# Worked problems on a designed binder for CadC

The target is the cadmium-sensing regulator CadC from Eubacteriales, possibly one domain of it.

Target sequence: MANLNQSSEDITCQVWFCDEEKVQQIQAELEGVDGMSLILKALADDTRVKIAYALSKTEMCVCDVAKLIGASSNVASYHLRTLNHLGLARYRKDGKMVYYSLADEHIANLVREVFEYARERSRR

Starting binder, the first baseline: SNEEEESEEDKKEKKEILKELEEAKKLVESEGNVSKEELKEIFMRIAKKLIEYLKDSEEAEDKFDVIEGSIDLDEFELVSLLIERAL

Folding the sequences together gives this model.
Amino acid sequence: MANLNQSSEDITCQVWFCDEEKVQQIQAELEGVDGMSLILKALADDTRVKIAYALSKTEMCVCDVAKLIGASSNVASYHLRTLNHLGLARYRKDGKMVYYSLADEHIANLVREVFEYARERSRR
Amino acid sequence: SNEEEESEEDKKEKKEILKELEEAKKLVESEGNVSKEELKEIFMRIAKKLIEYLKDSEEAEDKFDVIEGSIDLDEFELVSLLIERAL
């Protein structure tokens, strides 16, 4: 693709100029942005991402989550508290019930997009 | 970090925990240089310092339970995130 020995005034990428400028531009965009991989790792658990998806759709109490994932209340509580302590989920108390929801619409959108992608790959 | 308006002792404790956490994170990234059992001990030690830093409240105990569970599951990168969020 690159034209070797082209002048610096051409309208296309130069072999050595275009590579360096694109990298520097992206590096500048990434500066000061931390935690992307750790957030993705928090969701990279088959059980926890299903819970996050469900919370993107509706509030859920601990027993609903336990039933959803086919696990004990202790296991469901662990996942929900993990999401909460990471700032990905919040809860509210209503009488004796505790209802969880996602803390941020950006996370809800992310999880929904992951779900849609996975669903499309599961279709024959 | 200037997130907390706490005593100088609290600032020193937070800084020490963060320093130990960074060292532990490097060990996790160095695959195979440290056994999983040794990593569990390192992160558990850090987690115990964290709960003392948080003054042993009910909220601190809940955070510790989640961190301990994550250590038991060998989710060390998640443990690091949980500790950072707690500080």

Every structure and binding effect below is computed, not measured, and may be wrong.

## E75W, L78I, R85K

Q: In the baseline, the binder's E75 lies in the loop between helices 3 and 4. It forms a salt bridge with the target's R48, though the like-charged D45 is also close. On helix 4, the binder's L78 rests against the target's T82, while R85 touches L86 and hydrogen-bonds to its backbone. What does changing all three do?

A: The variant is predicted to bind worse, so the baseline stays. The model does not settle on a placement for any of the new side chains, which leaves no reliable new contacts to read. One likely factor is that W75 is uncharged and cannot replace the salt bridge to R48. The three substitutions came together, so the blame cannot be divided.

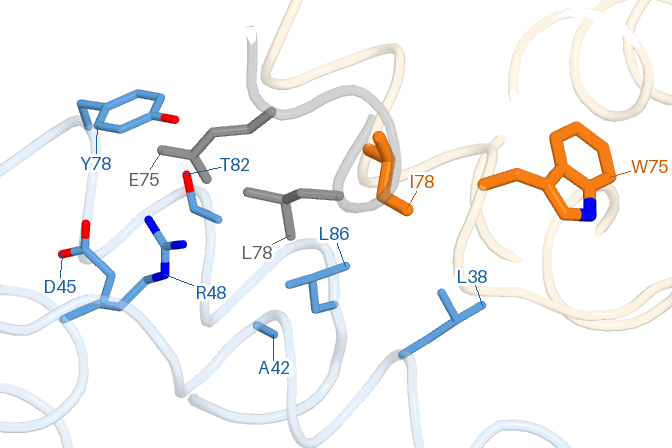
Close-up of L78I and E75W, laid onto the earlier design's pose, with the old side chains in gray, the new ones in orange and the target's L38, A42, D45, R48, Y78, T82 and L86 in blue. Each close-up shows one of several predicted models, with close polar atoms joined by dashes; the discussion ignores those that don't recur across predictions.

## E75S

Q: Now the loop position changes alone. Serine is small and uncharged, so it cannot form E75's salt bridge with the target's R48, but it also removes a negative charge from near the target's D45. Which matters more?

A: Computed binding stays about level, and the baseline is kept. S75 has no steady contact with the target. Its binder neighbor D74 now forms a salt bridge with R48 and a hydrogen bond to the target's Y78, though it too sits near D45. Elsewhere, V66 and L78 lose their contacts with the target's T82, and S70 loses its hydrogen bond to Y78. D74 probably compensates for much of what E75 gave up.

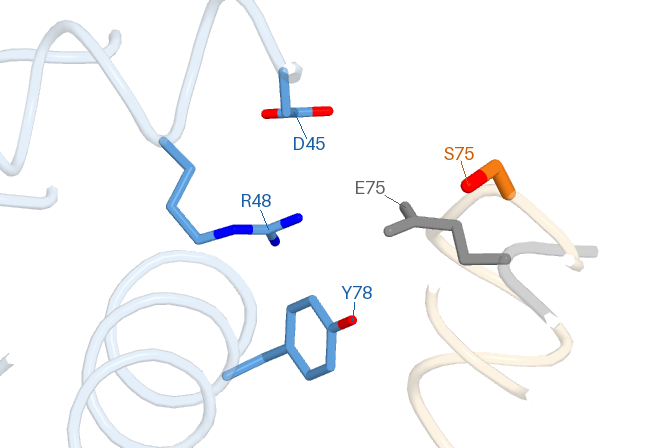
Close-up of E75S with the target's D45, R48 and Y78.

## D65R, E75H, E77F

Q: Three acidic residues of the binder are replaced. D65, on helix 3, only grazes the target's R81. E75 holds its salt bridge with R48, and E77, at the start of helix 4, forms another with the target's K41 and rests against it. How does the variant fare?

A: It is less likely to bind, by the model, and the baseline stands. None of the three new side chains gets a dependable placement. A plausible reason is charge: this part of the target presents R81, R48 and K41, and the variant removes negative charge opposite all three, even adding a positive one at position 65. Which substitution costs most is unknown.

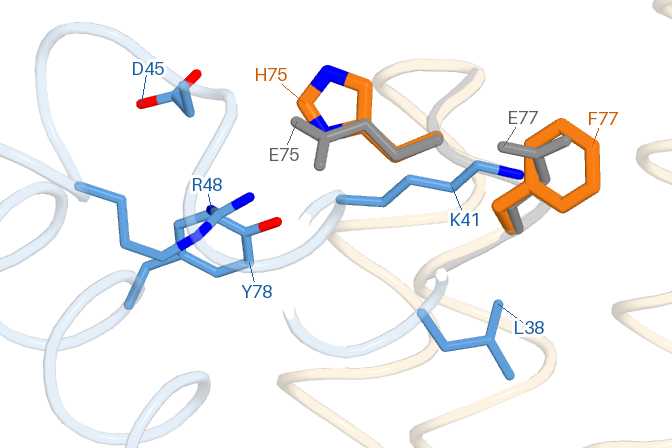
Close-up of E75H and E77F, laid onto the earlier design's pose, with the target's L38, K41, D45, R48 and Y78.

## E75P

Q: The loop position is again changed alone, this time to proline. Like serine, proline has no charge to offer the target's R48. Should it behave like serine?

A: No: the substitution is predicted to weaken binding, and the baseline is unchanged. The model gives P75 no trustworthy position. Losing the charge cannot be the whole explanation, because E75S held level without it. Proline's rigid backbone may suit this loop poorly, although the contacts cannot confirm that.

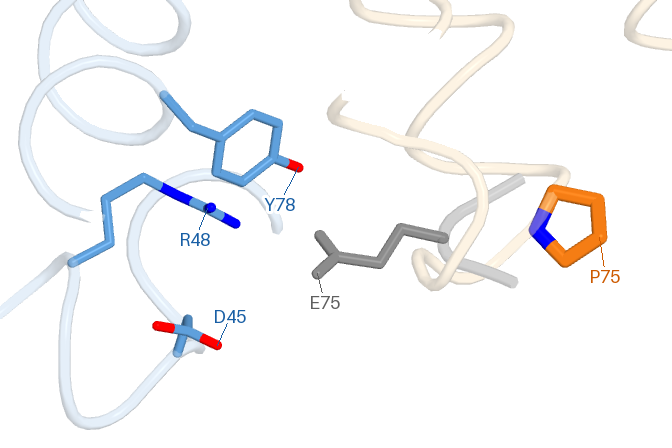
Close-up of E75P, laid onto the earlier design's pose, with the target's D45, R48 and Y78.

## D65L, E75D, L81D

Q: Here E75D keeps the negative charge on a shorter side chain. D65L removes the charge that grazes the target's R81. On helix 4, L81D puts an acid where the binder's leucine rests against the target's L38. What is the combined effect?

A: Computed binding goes down, and the baseline remains. The new side chains have no reliable placement, so their contacts cannot be compared with the old ones. L81D is a reasonable suspect, since a charged group is a poor match for nonpolar L38, but the variant does not separate it from the other two substitutions.

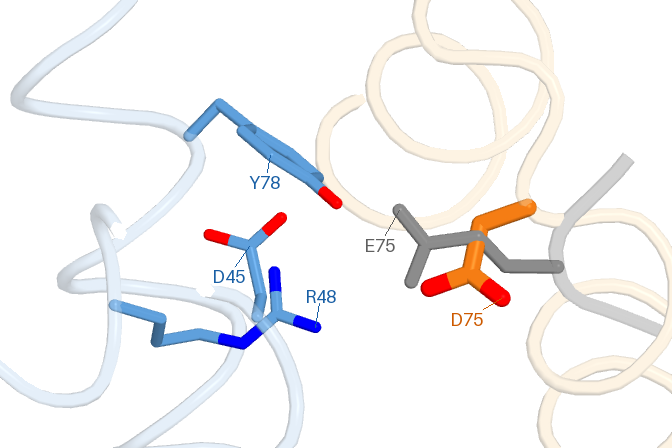
Close-up of E75D with the target's D45, R48 and Y78.

## G69Q

Q: G69 is on the binder's helix 3, where it only grazes the target's Y78. Glycine has no side chain, while glutamine has a long, polar one. What does adding it do?

A: The variant is predicted to bind far better and becomes the new baseline, so Q69 is carried forward. Q69 now rests against Y78, and the binder's E59 gains a contact with the target's H85. The likely reason is simple: glutamine supplies a side chain that can cover part of the tyrosine, where glycine had nothing to offer.

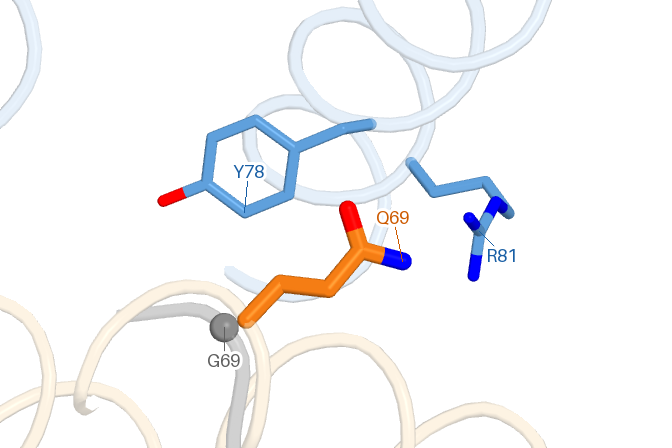
Close-up of G69Q with the target's Y78 and R81.

## D62F

Q: On helix 3, the binder's D62 forms a salt bridge with the target's R81 and a hydrogen bond to H85. Phenylalanine is larger, aromatic and uncharged. Can it take over?

A: The model expects much weaker binding, and the baseline with Q69 stays. F62 has no dependable placement. Phenylalanine can form neither the salt bridge nor a side-chain hydrogen bond, which probably explains much of the loss.

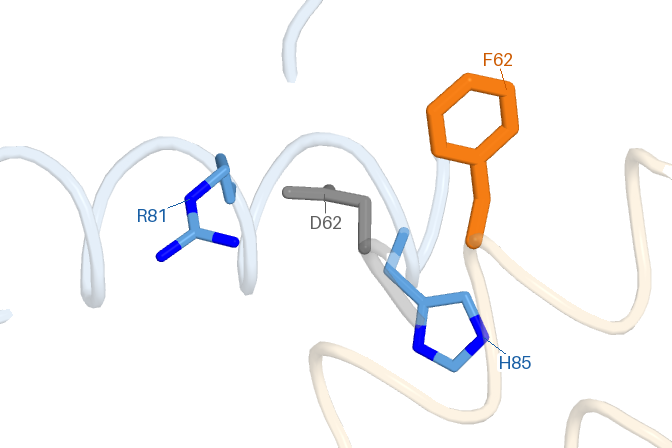
Close-up of D62F with the target's R81 and H85.

## L81E

Q: In the current baseline, the binder's L81 rests against the target's K41. Glutamate would bring a negative charge close to that lysine. Does the opposite charge help?

A: By the model, this variant is less likely to bind, and the baseline holds. Rather than pairing with K41, E81 sits against the target's L38 and L86. E75 gains a hydrogen bond to Y78, but E59 and K63 lose contact with H85, and L78 loses T82. A charged side chain against two leucines is probably an unfavorable exchange.

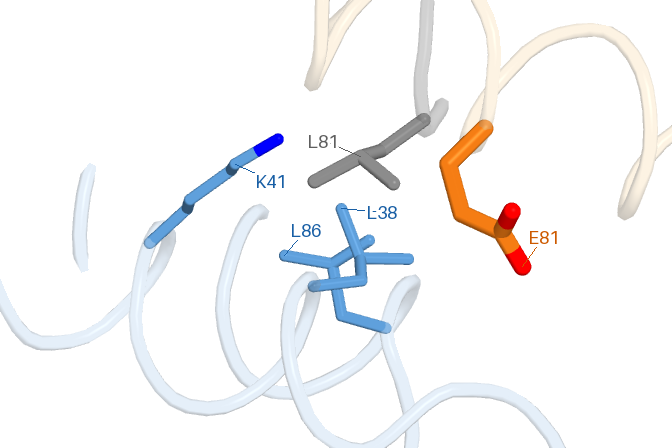
Close-up of L81E with the target's L38, K41 and L86.

## L81Q

Q: Glutamine is about the size of glutamate but carries no charge. If charge were the only concern at position 81, this substitution might be tolerated. Is it?

A: Again the variant is predicted to bind worse, and the baseline does not change. Q81 also moves from K41 to L38 and L86. L82 gains contact with H85, and R85 gains a hydrogen bond to H85's backbone, while E59 loses its H85 contact. Since the uncharged side chain fares poorly too, polarity beside the target's leucines seems a better explanation than charge alone.

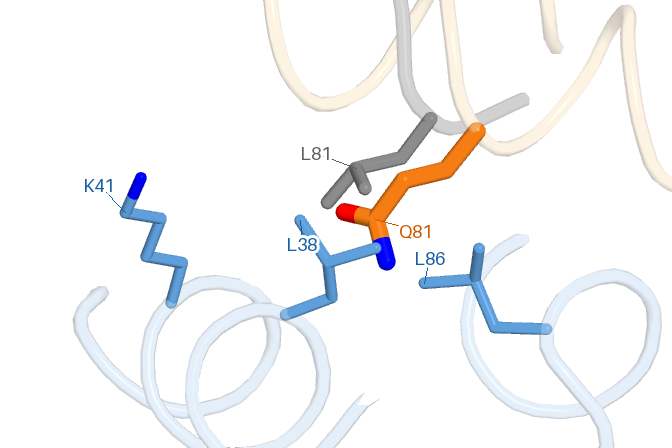
Close-up of L81Q with the target's L38, K41 and L86.

## K63L

Q: The binder's K63, on helix 3, rests against the target's H85. Leucine exchanges its long, positively charged side chain for a nonpolar one. Does H85 favor the change?

A: Computed binding goes up, and L63 joins Q69 in the new baseline. L63 keeps the contact with H85, and its backbone now hydrogen-bonds to that residue, while E59 loses its own contact there. Leucine's nonpolar side chain may simply be a better partner for the histidine ring than lysine's charged one.

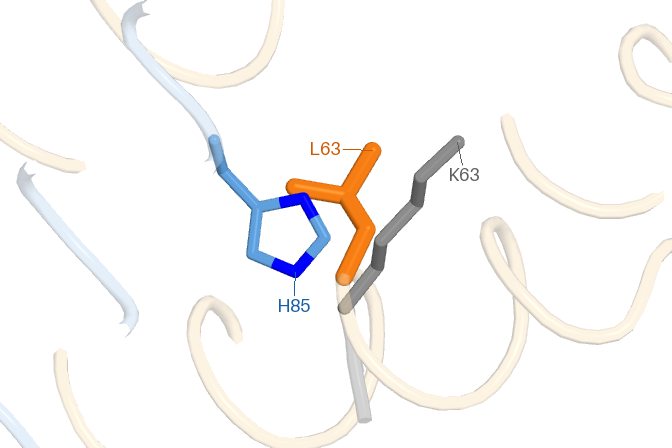
Close-up of K63L with the target's H85.

## R45K, Q69M, S70A

Q: R45, on helix 2, has no steady contact with the target. Q69 and S70, on helix 3, both rest against the target's Y78, and S70 also hydrogen-bonds to it. What happens when the variant keeps the positive charge at 45 but makes 69 and 70 nonpolar?

A: Predicted binding is essentially unchanged, so the baseline keeps R45, Q69 and S70. M69 and A70 both still touch Y78, although the hydrogen bond from position 70 is gone. Contact with the tyrosine may matter more here than that hydrogen bond. Still, opposing effects among the three substitutions could cancel out.

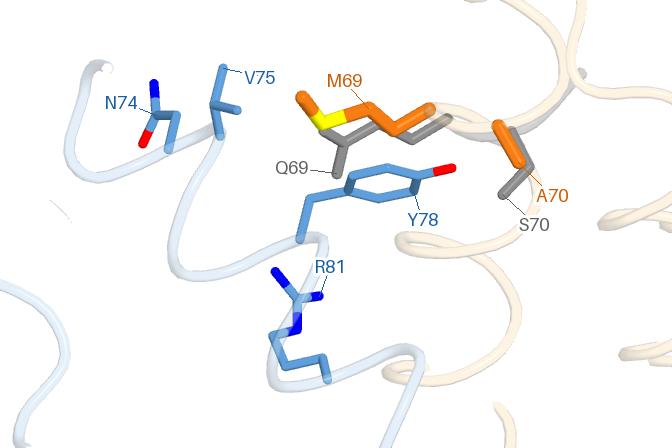
Close-up of Q69M and S70A with the target's N74, V75, Y78 and R81.

## D62W

Q: D62 still has its salt bridge with the target's R81 and its hydrogen bond to H85, and it now rests against H85 as well. Tryptophan is the largest aromatic side chain. Can its size make up for the lost charge?

A: It is predicted to weaken binding greatly, and the baseline stays. W62 only grazes R81 and H85. There are gains elsewhere: E77 touches the target's K41 and forms a salt bridge with it, and R85 hydrogen-bonds to H85's backbone. However, L63 loses its backbone hydrogen bond to H85, and L78 loses contact with R48. As with phenylalanine, the missing negative charge opposite R81 is the likeliest problem.

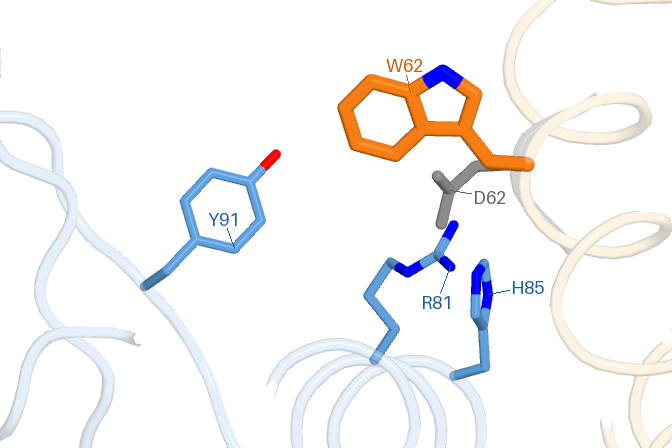
Close-up of D62W with the target's R81, H85 and Y91.

## E41K, S70A, L73R

Q: E41, on helix 2, has no steady contact with the target. S70 and L73, on helix 3, both rest against the target's Y78, and S70 hydrogen-bonds to it. What follows from reversing the charge at 41, trimming 70 and placing a long, positive side chain at 73?

A: The model predicts stronger binding, and all three substitutions enter the baseline. A70 and R73 keep their contact with Y78, though S70's hydrogen bond is lost. E75 gains a salt bridge with R48 and a hydrogen bond to Y78. Those gains at E75 may contribute, but the contacts do not show which substitution deserves the credit.

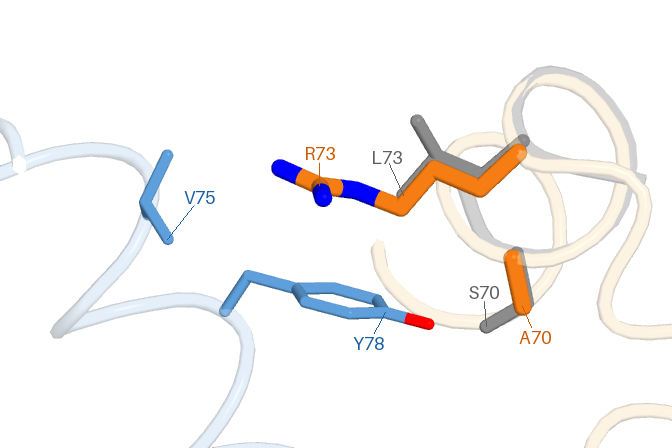
Close-up of S70A and L73R with the target's V75 and Y78.

## L78I

Q: The binder's L78, on helix 4, rests against the target's R48 and T82. Isoleucine has the same number of atoms but branches closer to the backbone. It appeared earlier beside two other substitutions; what does it do alone?

A: This variant is more likely to bind, by the model, and I78 is carried forward. I78 keeps R48 but gives up T82. Meanwhile E77 touches K41 and forms a salt bridge with it, and L82 gains contact with H85. On the other side, L63 loses its backbone hydrogen bond to H85, and R85 loses contact with L38. The change in side-chain shape may let helix 4 settle a little differently, but that is only an inference.

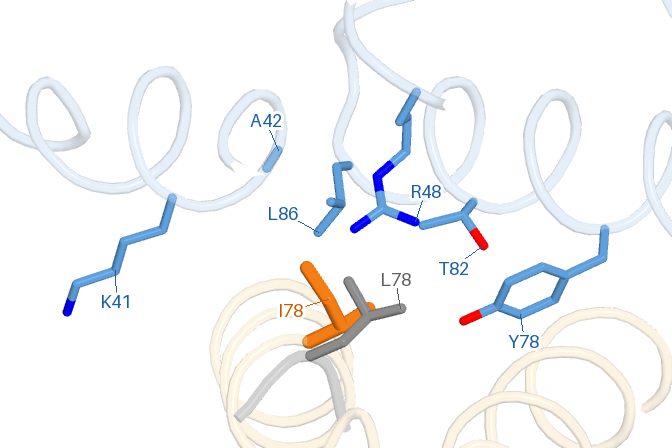
Close-up of L78I with the target's K41, A42, R48, Y78, T82 and L86.

## L81K

Q: L81 now rests against both L38 and K41 of the target. Acidic and neutral polar side chains have been tried here; how does a positively charged one do?

A: Binding is predicted to be worse, and the baseline is retained. K81 touches L38 and L86 but no longer K41. I78 exchanges its contact with R48 for one with A42, and D62 no longer rests against H85. As with glutamate and glutamine, a polar side chain probably suits the nonpolar surroundings less well than leucine.

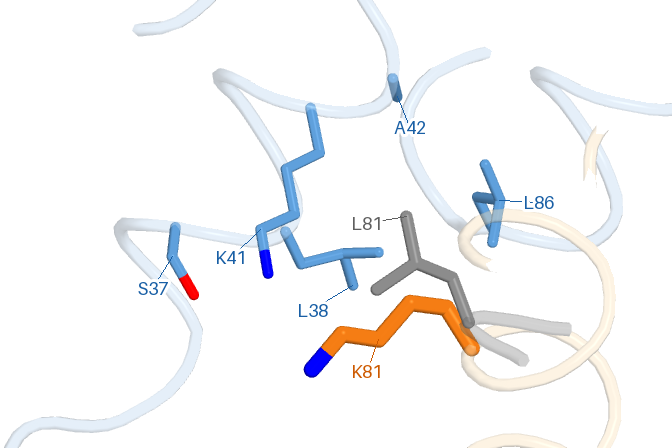
Close-up of L81K with the target's S37, L38, K41, A42 and L86.

## L63K, D65G, V66D

Q: Three neighbors on helix 3 change. L63 rests against the target's H85, and D65 now forms a salt bridge with R81. V66 touches Y78, R81, T82 and H85. What happens when 63 returns to lysine, 65 loses its side chain and 66 becomes acidic?

A: Computed binding drops sharply, and the baseline is unaffected. K63 and G65 have no steady contact with the target. D66 forms a salt bridge with R81, but D62 loses its salt bridge to R81 and all its contact with H85. R73 gains a salt bridge with D45, I78 touches T82, and L81 touches L86, yet these do not compensate. Replacing nonpolar V66 with a charged residue probably hurts, though its share cannot be isolated.

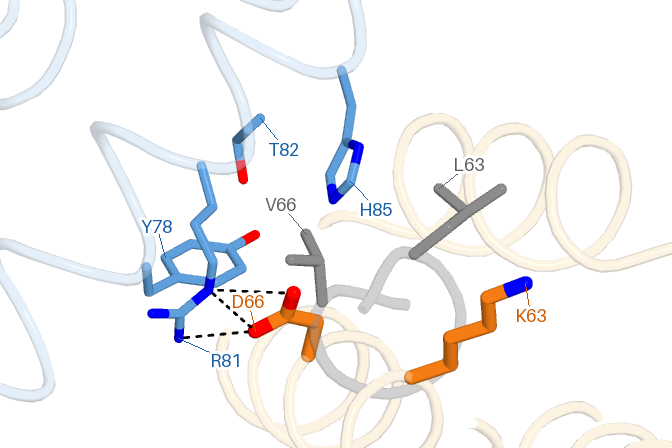
Close-up of V66D and L63K with the target's Y78, R81, T82 and H85.

## A70F, R73M, E77Y

Q: A70 and R73 both rest against the target's Y78, while E77 touches K41 and forms a salt bridge with it. What if the variant puts a large aromatic at 70, a nonpolar side chain at 73 and tyrosine at 77?

A: The variant is predicted to bind far worse, so the baseline stands. None of the three new side chains has a dependable placement. Tyrosine cannot replace E77's negative charge opposite K41, and this may be part of the loss, but the effects of the three substitutions remain entangled.

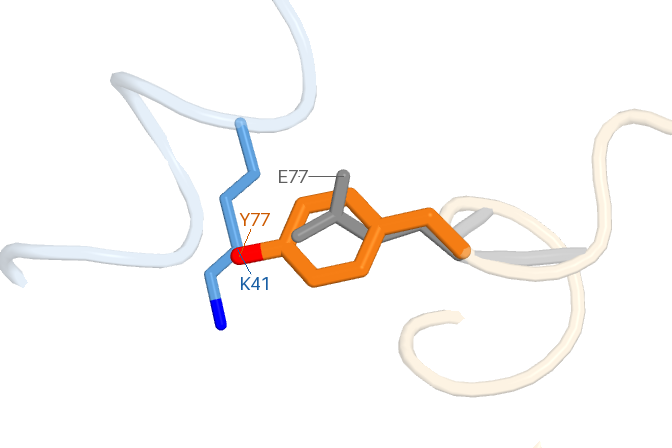
Close-up of E77Y, laid onto the earlier design's pose, with the target's K41.

## The final design

The best design is the last baseline, carrying E41K, K63L, G69Q, S70A, L73R and L78I. It is predicted to bind far better than the starting binder.

Final binder: SNEEEESEEDKKEKKEILKELEEAKKLVESEGNVSKEELKKIFMRIAKKLIEYLKDSEEAEDLFDVIEQAIDRDEFEIVSLLIERAL

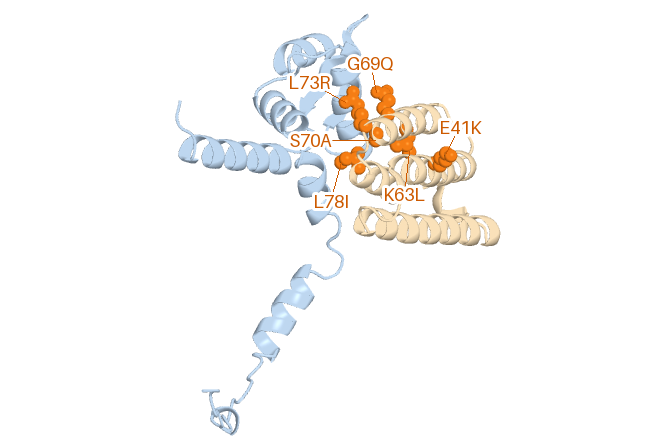
The whole final complex, with the target in pale blue, the binder in pale orange and the side chains that differ from the start as orange spheres.

## What this target wants from a binder

The predictions favor a helix 3 that places negative charge opposite the target's R81. Position 62 is the clearest case: aspartate is preferred, and both aromatic replacements fare far worse. D65 also pairs with R81 in the final design, but it was changed only alongside other residues, so its own value is less certain.

Around the target's H85 and Y78, the model favors side chains that make contact. Leucine at 63 beats lysine, and glutamine at 69 greatly outperforms glycine. V66 touches several target residues and is best left nonpolar, though its only replacement came in a group. Alanine at 70 and arginine at 73 belong to a favorable combination, without proof that either helps alone.

Helix 4 needs a nonpolar residue at 81, next to the target's L38: glutamate, glutamine and lysine each weaken predicted binding there. Isoleucine at 78 is favored over leucine. E77 is worth keeping opposite K41, with the caution that it was replaced only in groups. L82 and R85 also contact the target at L86 and H85, but neither was tested alone.

In the loop, E75 can pair with R48. Serine is tolerated there in the starting design, whereas proline is best avoided. Overall, the predictions favor acids facing the target's basic residues and nonpolar side chains beside its leucines, and they warn against trading either for bulk or polarity alone.